Scientist: The site on this Bacteroidota acylphosphatase is mostly helix surface, where leucines and isoleucines lie among glutamines, a serine and glutamate. How does a nanobody cover the greasy parts while satisfying the polar groups beside them?

The target is MVYAIKLHIEGKVQGVNYRYSAMQQAISLQLCGWVKNNADGTVSAHVEGPKEIVELFITWCKQGPSDAQVLHVEIENAEPENFSEFKIIR

The starting nanobody is QVQLQESGGGLVQAGGSLRLSCAASGSITSEDSWGWYRQAPGKQREFVAISIGDETKLAGSVKGRFTISRDNAKNTVYLQMNSLEPEDTAVYYCNVVKDFEKYWGQGTQVTVSA

Folding the sequences together gives this model.
């Protein structure tokens, strides 16, 4: 069963390799979806896969890469879109 | 290119145990992930277990009955399956993510009879 969520990530999260690091983490966890920068300086993501693995990804997102300062991660349930890969999008 | 070979499947009575093995043709490091998935006839492939770094996770349906472990020196991952139930009948696939690419084995059949 595929579990899907959207994340909205606030803080110092652009210009710190957050999207690239998130993509690498998702690929290593075998998750699918996307991550993008928003115009307001935040980051959005959609991730889908097994619930237990999605929970590991959420934990990582609250930390981010070493240069990031993550202040808040908002999570909402999403409908699975059955992505076959994880990509950075615009 | 990583090639994966599963072994250890077979027929077992309910309540029994099996140990699956999956050997990789190349070196697998702690930053790479090993996974076990399964697919019963007419159903979607489903997650069973993952090992990455010091983390392991099992699907809720097998937690407490299955254990994933790995031997990096032998480039091998194991799935110990205890207290098997007929619902565990499926083709079991191992996979690896190495250098951010996914590799799959061809699968091994596990059949659990009542």
């Amino acid at each position: 069963m595929v579990y899907a969520i959207k994340l909205h990530i606030e803080g110092k999260v652009q210009g710190v390799n957050y999207r690239y690091s998130a993509m690498q983490q998702a690929i290593s966890l075998q998750l699918c979806g996307w991550v993008k920068n928003n115009a307001d300086g935040t980051v959005s993501a959609h991730v889908e896969g097994p619930k237990e693995i999605v929970e590991l990804f959420i934990t990582w997102c609250k930390q981010g890469p070493s240069d990031a300062q993550v202040l808040h991660v908002e999570i909402e349930n999403a409908e699975p879109e059955n992505f076959s890969e994880f990509k950075i999008i615009r | 290119q990583v090639q994966l070979q599963e072994s250890g499947g077979g027929l077992v009575q309910a309540g029994g145990s099996l140990r699956l093995s999956c050997a990789a043709s190349g070196s697998i490091t702690s930053e790479d992930s090993w996974g076990w998935y399964r697919q019963a006839p007419g159903k979607q492939r489903e997650f069973v277990a993952i090992s990455i770094g010091d983390e392991t996770k099992l699907a809720g349906s097998v937690k407490g009955r299955f254990t994933i472990s790995r031997d990096n020196a032998k480039n091998t991952v194991y799935l110990q399956m205890n207290s098997l139930e007929p619902e565990d009948t499926a083709v079991y696939y191992c996979n690896v993510v190495k250098d951010f690419e996914k590799y799959w084995g061809q699968g091994t059949q596990v059949t659990v009879s009542a």

Colleague: We can compare variants, numbering each chain sequentially rather than by an antibody scheme. The structures and the effects of every change are computed predictions, not measurements.

At the start, the binder's F47 and I50 cover the target's P50, I53 and L29. Its K57 lies against target E52 and L56, and its G60 backbone hydrogen-bonds to that glutamate. In CDR3, F100 rests on target Q24 and I27. Target Q30 is surrounded by binder S33, Y37, N95, V97 and K102.

Scientist: What happens with S33T and I52Q in the binder?

Colleague: That is a large predicted gain, and the variant becomes the working design. In CDR1, T33 keeps serine's hydrogen bond to the target's S28 backbone but drops the one to Q30. In CDR2, I52 lay against target S28, whereas Q52 hydrogen-bonds to Q25. Binder K57 also gains a salt bridge with target E55. An amide plausibly suits this polar edge, though the changes share the credit.

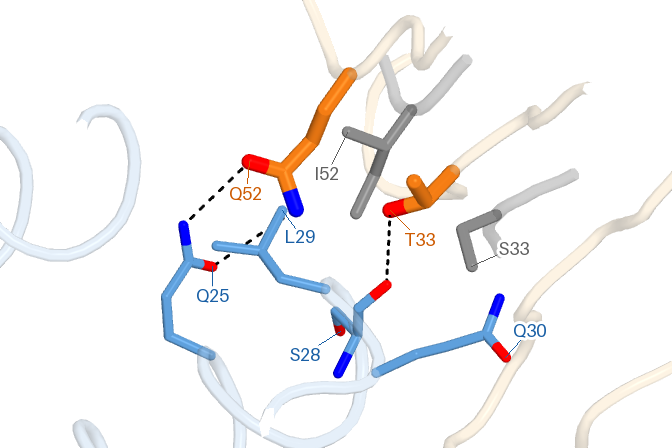
I52Q and S33T near target Q25, S28, L29 and Q30, with old side chains gray, new ones orange and target residues blue. Only one of the repeated predictions is pictured each time, with dashes for its possible hydrogen bonds; the description keeps to bonds found in a majority of the models.

Scientist: With those in place, what about E55K and N95G?

Colleague: They are expected to hurt. The binder's own position 55, in CDR2, touches target L56 as either glutamate or lysine. Glycine at CDR3 position 95 gives up asparagine's hydrogen bond to target Q30, which may be the cost, although the charge reversal could contribute.

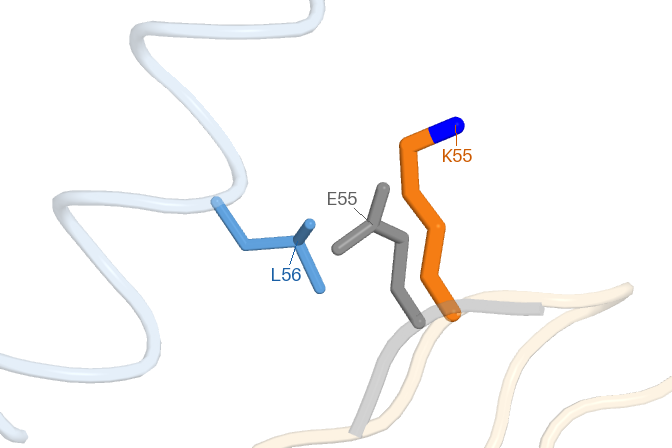
E55K beside target L56.

Scientist: And V97I with F100Y, both in CDR3?

Colleague: The predicted loss is large. I97 touches target S28 and Q30 just as valine does. Y100 gains a hydrogen bond to target Q24 but loses phenylalanine's contact with I27. That may be a poor exchange for hydrophobic cover, or the longer isoleucine may fit badly.

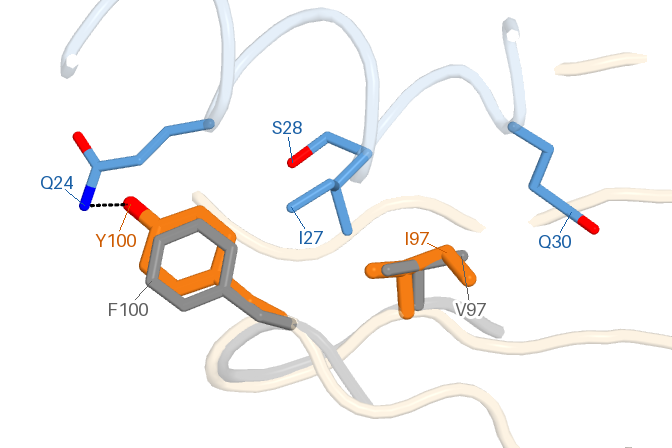
V97I and F100Y with target Q24, I27, S28 and Q30.

Scientist: Suppose V97I comes with Q52H instead.

Colleague: This is predicted to impair binding severely. The nanobody has no reliable placement, so the new contacts are unknown. Histidine may not reproduce glutamine's bond to target Q25. V97I appears in both of these losses, which makes it suspect without isolating it.

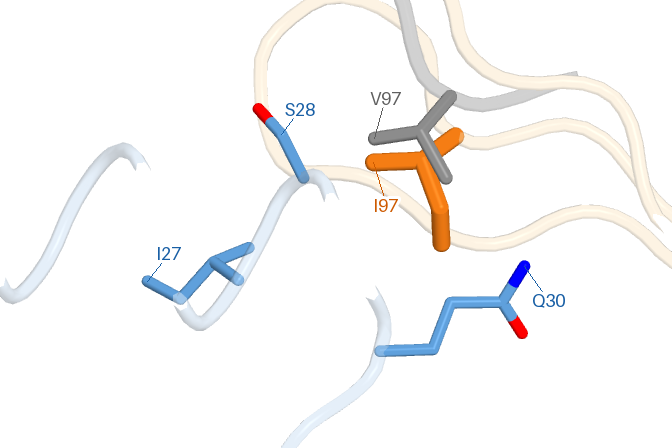
V97I near target I27, S28 and Q30.

Scientist: How do Q52N and N95T fare?

Colleague: They are expected to hurt badly, and the binding arrangement becomes uncertain. Both replace amides that hydrogen-bond to target glutamines, Q25 and Q30 respectively. Asparagine is a carbon shorter than glutamine, and threonine holds its hydroxyl near the backbone, so each may fall short of its partner.

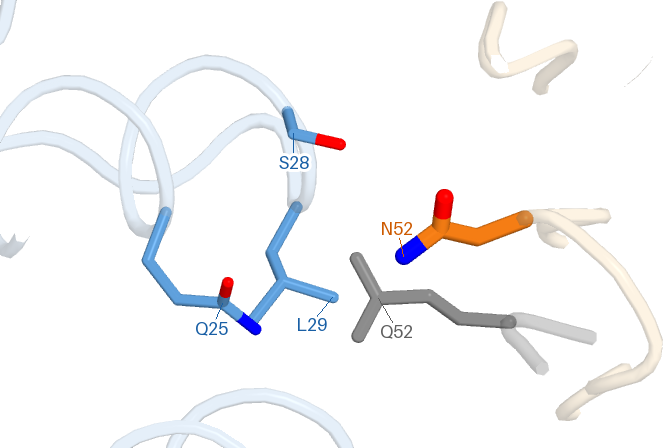
Q52N near target Q25, S28 and L29.

Scientist: What about T33Q and K57Y?

Colleague: A large predicted loss, with no dependable structure for the complex. Tyrosine removes the positive charge that meets target E52 and E55. Glutamine is also much longer than the threonine that bonds to the target's S28 backbone. Either could be responsible.

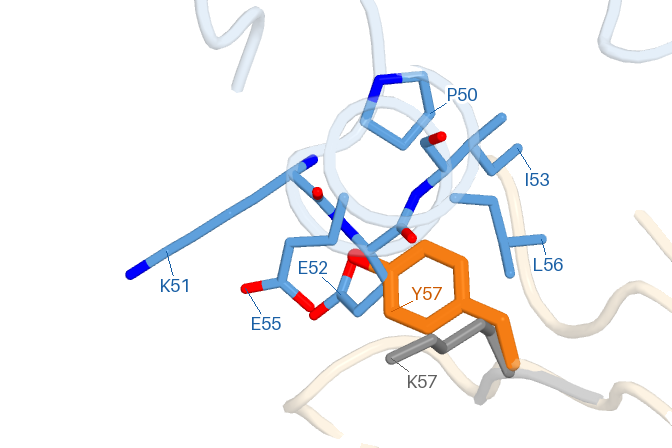
K57Y laid onto the working design's pose, near target P50, K51, E52, I53, E55 and L56.

Scientist: And tyrosines in CDR3, F100Y and K102Y?

Colleague: The pair is predicted to impair binding greatly, leaving the nanobody's position unresolved. In the working design, F100 covers target Q24 and I27, while K102 lies along Q30. Perhaps the added hydroxyl is unwelcome at 100, or a rigid ring cannot follow lysine's path at 102.

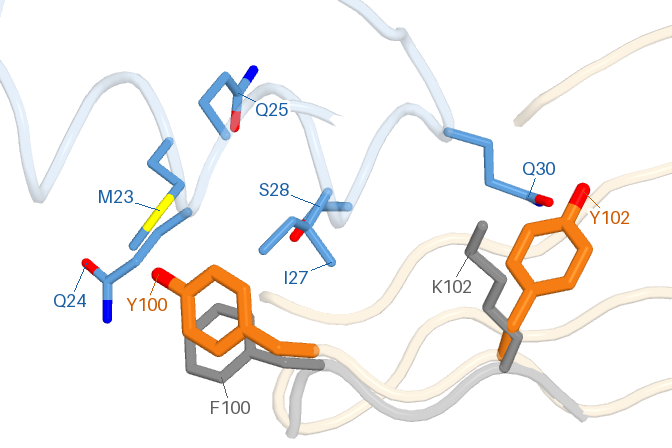
F100Y and K102Y laid onto the working design's pose, near target M23, Q24, Q25, I27, S28 and Q30.

Scientist: What do T33N and F100A do?

Colleague: They bring a large predicted loss. N33 keeps the bond to the target's S28 backbone and adds another to that serine. But A100 leaves target Q24 and only grazes I27, and binder I50 loses contact with target L29. The extra hydrogen bond seems unable to repay the lost nonpolar packing.

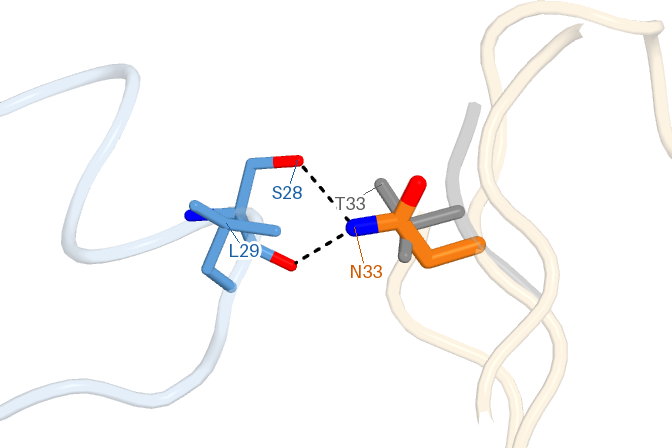
T33N beside target S28 and L29.

Scientist: How about E55I and E101R?

Colleague: These are expected to hurt. Binder I55 still touches target L56, and CDR3 position 101 has no consistent contact before or after. Meanwhile, binder K57 loses both its packing on target E52 and its salt bridge to target E55. The effect may be indirect, since both changes make the binder more positive and could alter that lysine's surroundings.

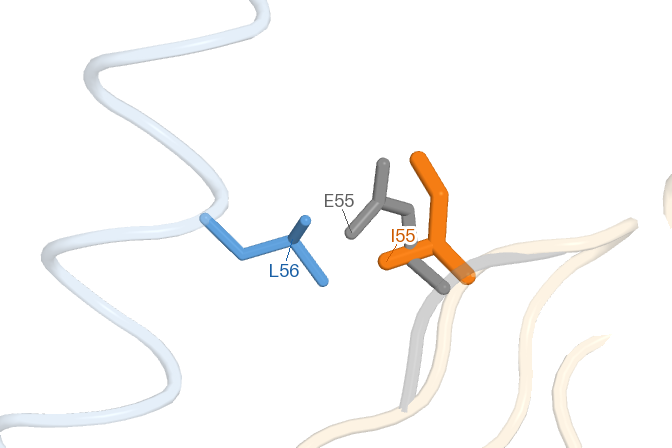
E55I beside target L56.

Scientist: What if T33S is combined with N95G?

Colleague: The predicted loss is large, and no trustworthy arrangement emerges. In the starting design, serine at 33 bonds to the target's S28 backbone and to Q30, so it can fit there. Here it evidently does not make up for removing N95, another partner of Q30.

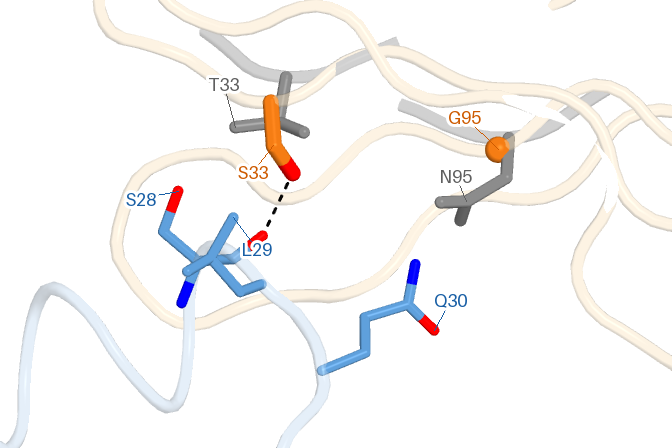
T33S and N95G with target S28, L29 and Q30.

Scientist: And F100N with K102R?

Colleague: They are expected to hurt greatly, and the new contacts cannot be read with confidence. Asparagine offers little nonpolar surface to replace the ring against target I27. Arginine keeps the charge at 102 but brings a broader tip toward target Q30, so it could also contribute.

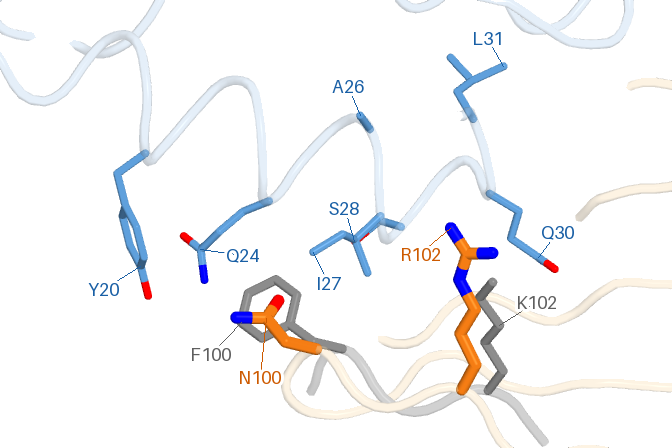
F100N and K102R near target Y20, Q24, A26, I27, S28, Q30 and L31.

Scientist: What about K102R alongside T33H?

Colleague: Again a large predicted loss without a settled placement. Histidine puts a ring where a small threonine meets the target's S28 backbone, and might crowd it. Arginine beside target Q30 is common to this variant and the previous one, so it remains a possible cause too.

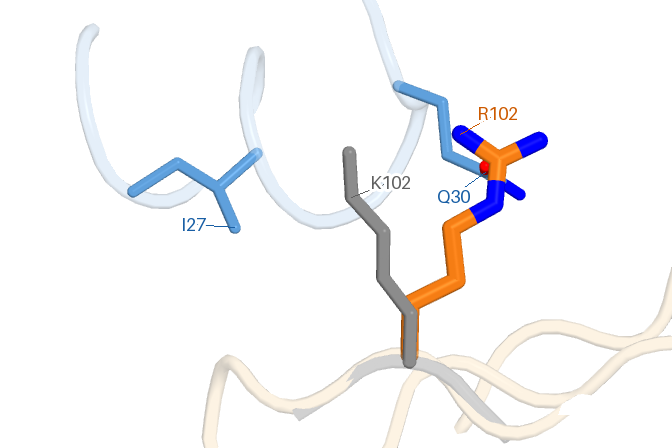
K102R laid onto the working design's pose, near target I27 and Q30.

Scientist: How do K57R and F100L compare?

Colleague: They are predicted to improve binding, and both enter the working design. L100 covers target Q24 and I27 as phenylalanine does, so an aromatic ring appears unnecessary. R57 stays against target E52 but gives up the L56 contact and the E55 salt bridge. Binder T33 also loses its bond to the target's S28 backbone. The contacts do not explain the gain, and neither change can claim it alone.

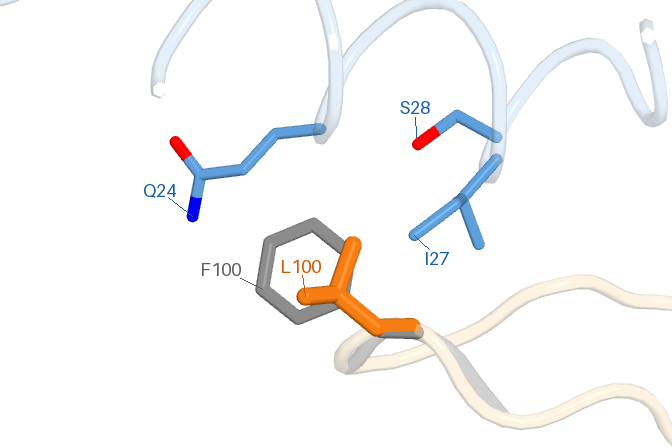
F100L with target Q24, I27 and S28.

Scientist: From that design, what about I50N and Q52I?

Colleague: This is expected to hurt severely, with the complex poorly defined. In CDR2, I50 covers target L29 and I53, while Q52 bonds to Q25. The changes put an amide at the greasy patch and a hydrocarbon at the polar one, plausibly mismatching both.

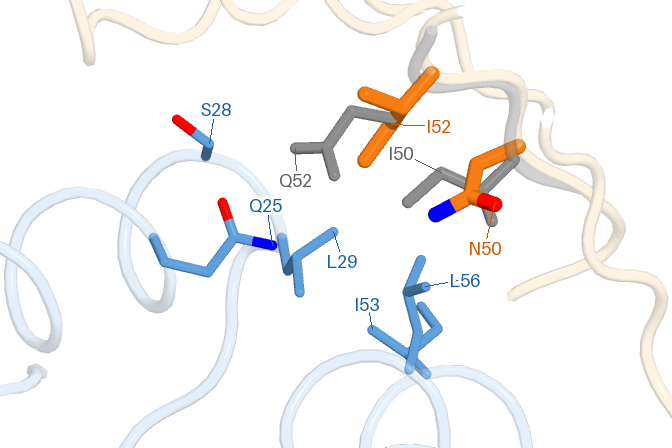
I50N and Q52I laid onto the working design's pose, near target Q25, S28, L29, I53 and L56.

Scientist: And Q52I together with E55I?

Colleague: That is a predicted loss. I52 gives up the bond to target Q25 and only brushes S28 and L29. I55 keeps its contact with target L56, but binder R57 leaves target E52, echoing the earlier E55I variant. Binder T33 packs against target S28 and regains its backbone bond, and Y37 gains packing on target Q30, apparently without compensating.

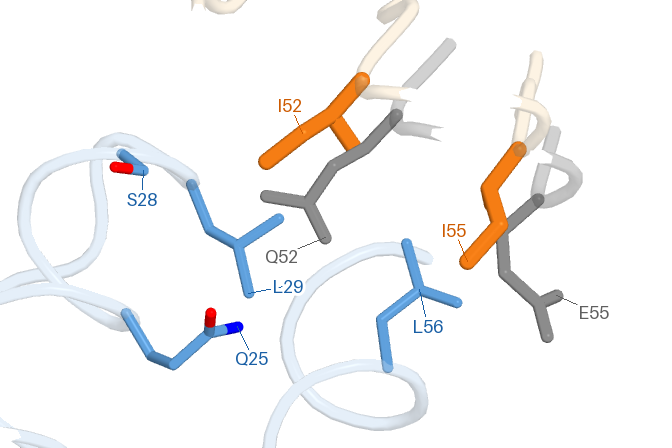
Q52I and E55I with target Q25, S28, L29 and L56.

Scientist: What do V97T and K102Q give?

Colleague: They are predicted to impair binding. Q102 keeps lysine's packing on target Q30 and adds hydrogen bonds to it and to the I27 backbone. Binder T33 and Y37 gain packing on target S28 and Q30, respectively. T97, however, keeps S28 and loses Q30. Valine's methyl may matter more than those additions, since buried polar groups must first give up their bonds to water.

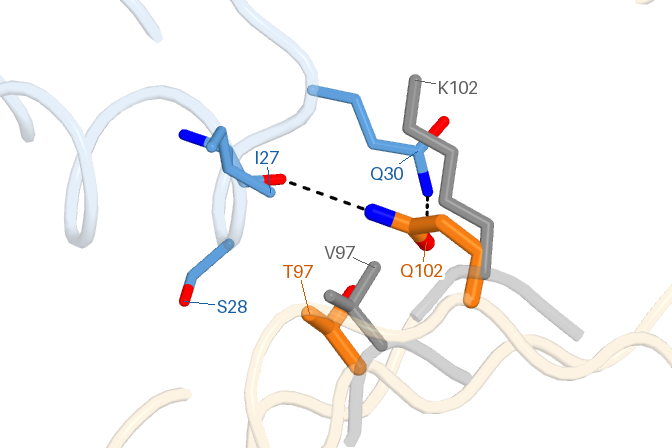
V97T and K102Q with target I27, S28 and Q30.

Scientist: How about I50M and R57L?

Colleague: The predicted loss is large. M50 retains target L29 and I53, L57 extends from target E52 to I53 and L56, and T33 recovers its bond to the target's S28 backbone. The contacts alone do not account for the result. Possibly leucine covers a glutamate without balancing its charge, or flexible methionine fits less firmly than isoleucine.

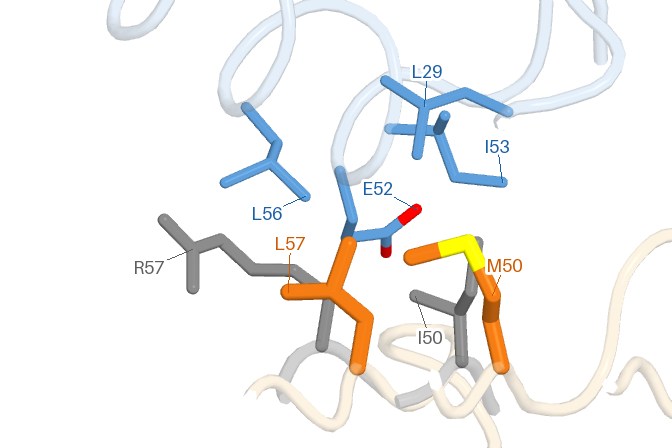
R57L and I50M with target L29, E52, I53 and L56.

Scientist: And T33Q with I50N?

Colleague: They are expected to hurt badly, and no convincing placement results. T33 only skims target S28 in the working design, so there is little contact to lose, though glutamine could crowd it. Putting asparagine against target L29 and I53 is again a plausible cause.

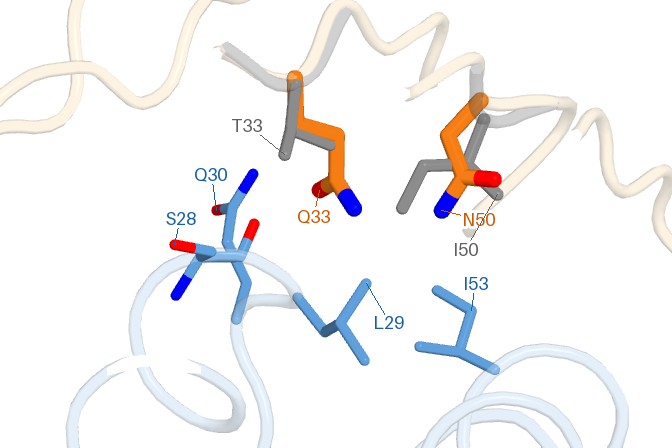
I50N and T33Q laid onto the working design's pose, near target S28, L29, Q30 and I53.

Scientist: What about L58V and N95L?

Colleague: These give a predicted loss. CDR2 position 58 hardly reaches target E52 with either side chain. L95 touches target Q30 but cannot replace asparagine's hydrogen bond, and binder V97 loses its own contact with Q30. T33 regains its bond to the target's S28 backbone, yet Q30 seems to need a polar partner at 95.

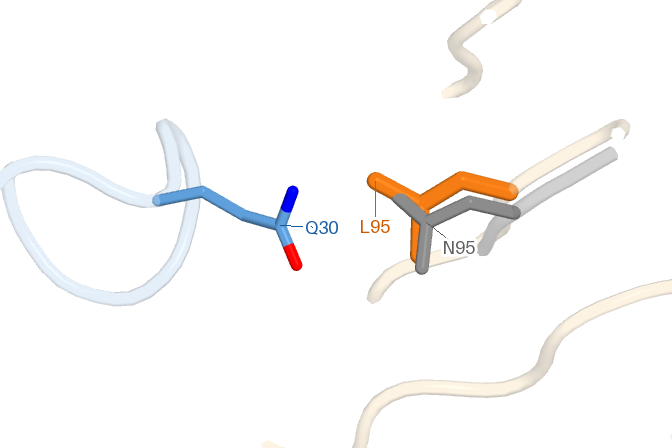
N95L beside target Q30.

Scientist: Which design comes out best overall?

Colleague: The one carrying S33T, I52Q, K57R and F100L. It shows a large predicted gain over the start, and its modelled interface is moderately confident.

Its sequence is QVQLQESGGGLVQAGGSLRLSCAASGSITSEDTWGWYRQAPGKQREFVAISQGDETRLAGSVKGRFTISRDNAKNTVYLQMNSLEPEDTAVYYCNVVKDLEKYWGQGTQVTVSA

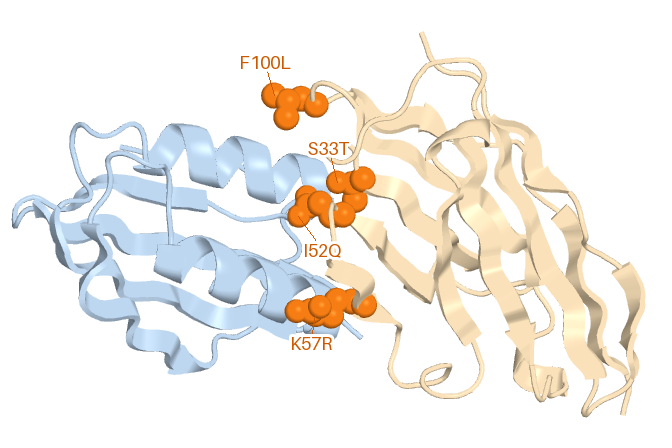
The final complex, with the target pale blue, the binder pale orange and side chains that differ from the start as orange spheres.

Scientist: So what does this target want from a binder?

Colleague: The predictions favor hydrophobic cover bordered by well-placed polar groups, though paired changes make each preference an inference. Binder F47 and I50 cover the target's P50, I53 and L29, and leucine or phenylalanine at 100 covers Q24 and I27.

Glutamine at binder 52 reaches target Q25. Binder N95 and Y37 hydrogen-bond to target Q30, with V97 and K102 packed alongside. Target E52 is best met by a positive side chain at 57 and the G60 backbone. Binder position 33 does best small, and 55 as glutamate.

The predictions disfavor polar or tiny residues at 100, asparagine at 50, bulk at 33, and losing the amides at 52 and 95 or the charge at 57. Extra contacts are not expected to help when they come at the expense of these matches.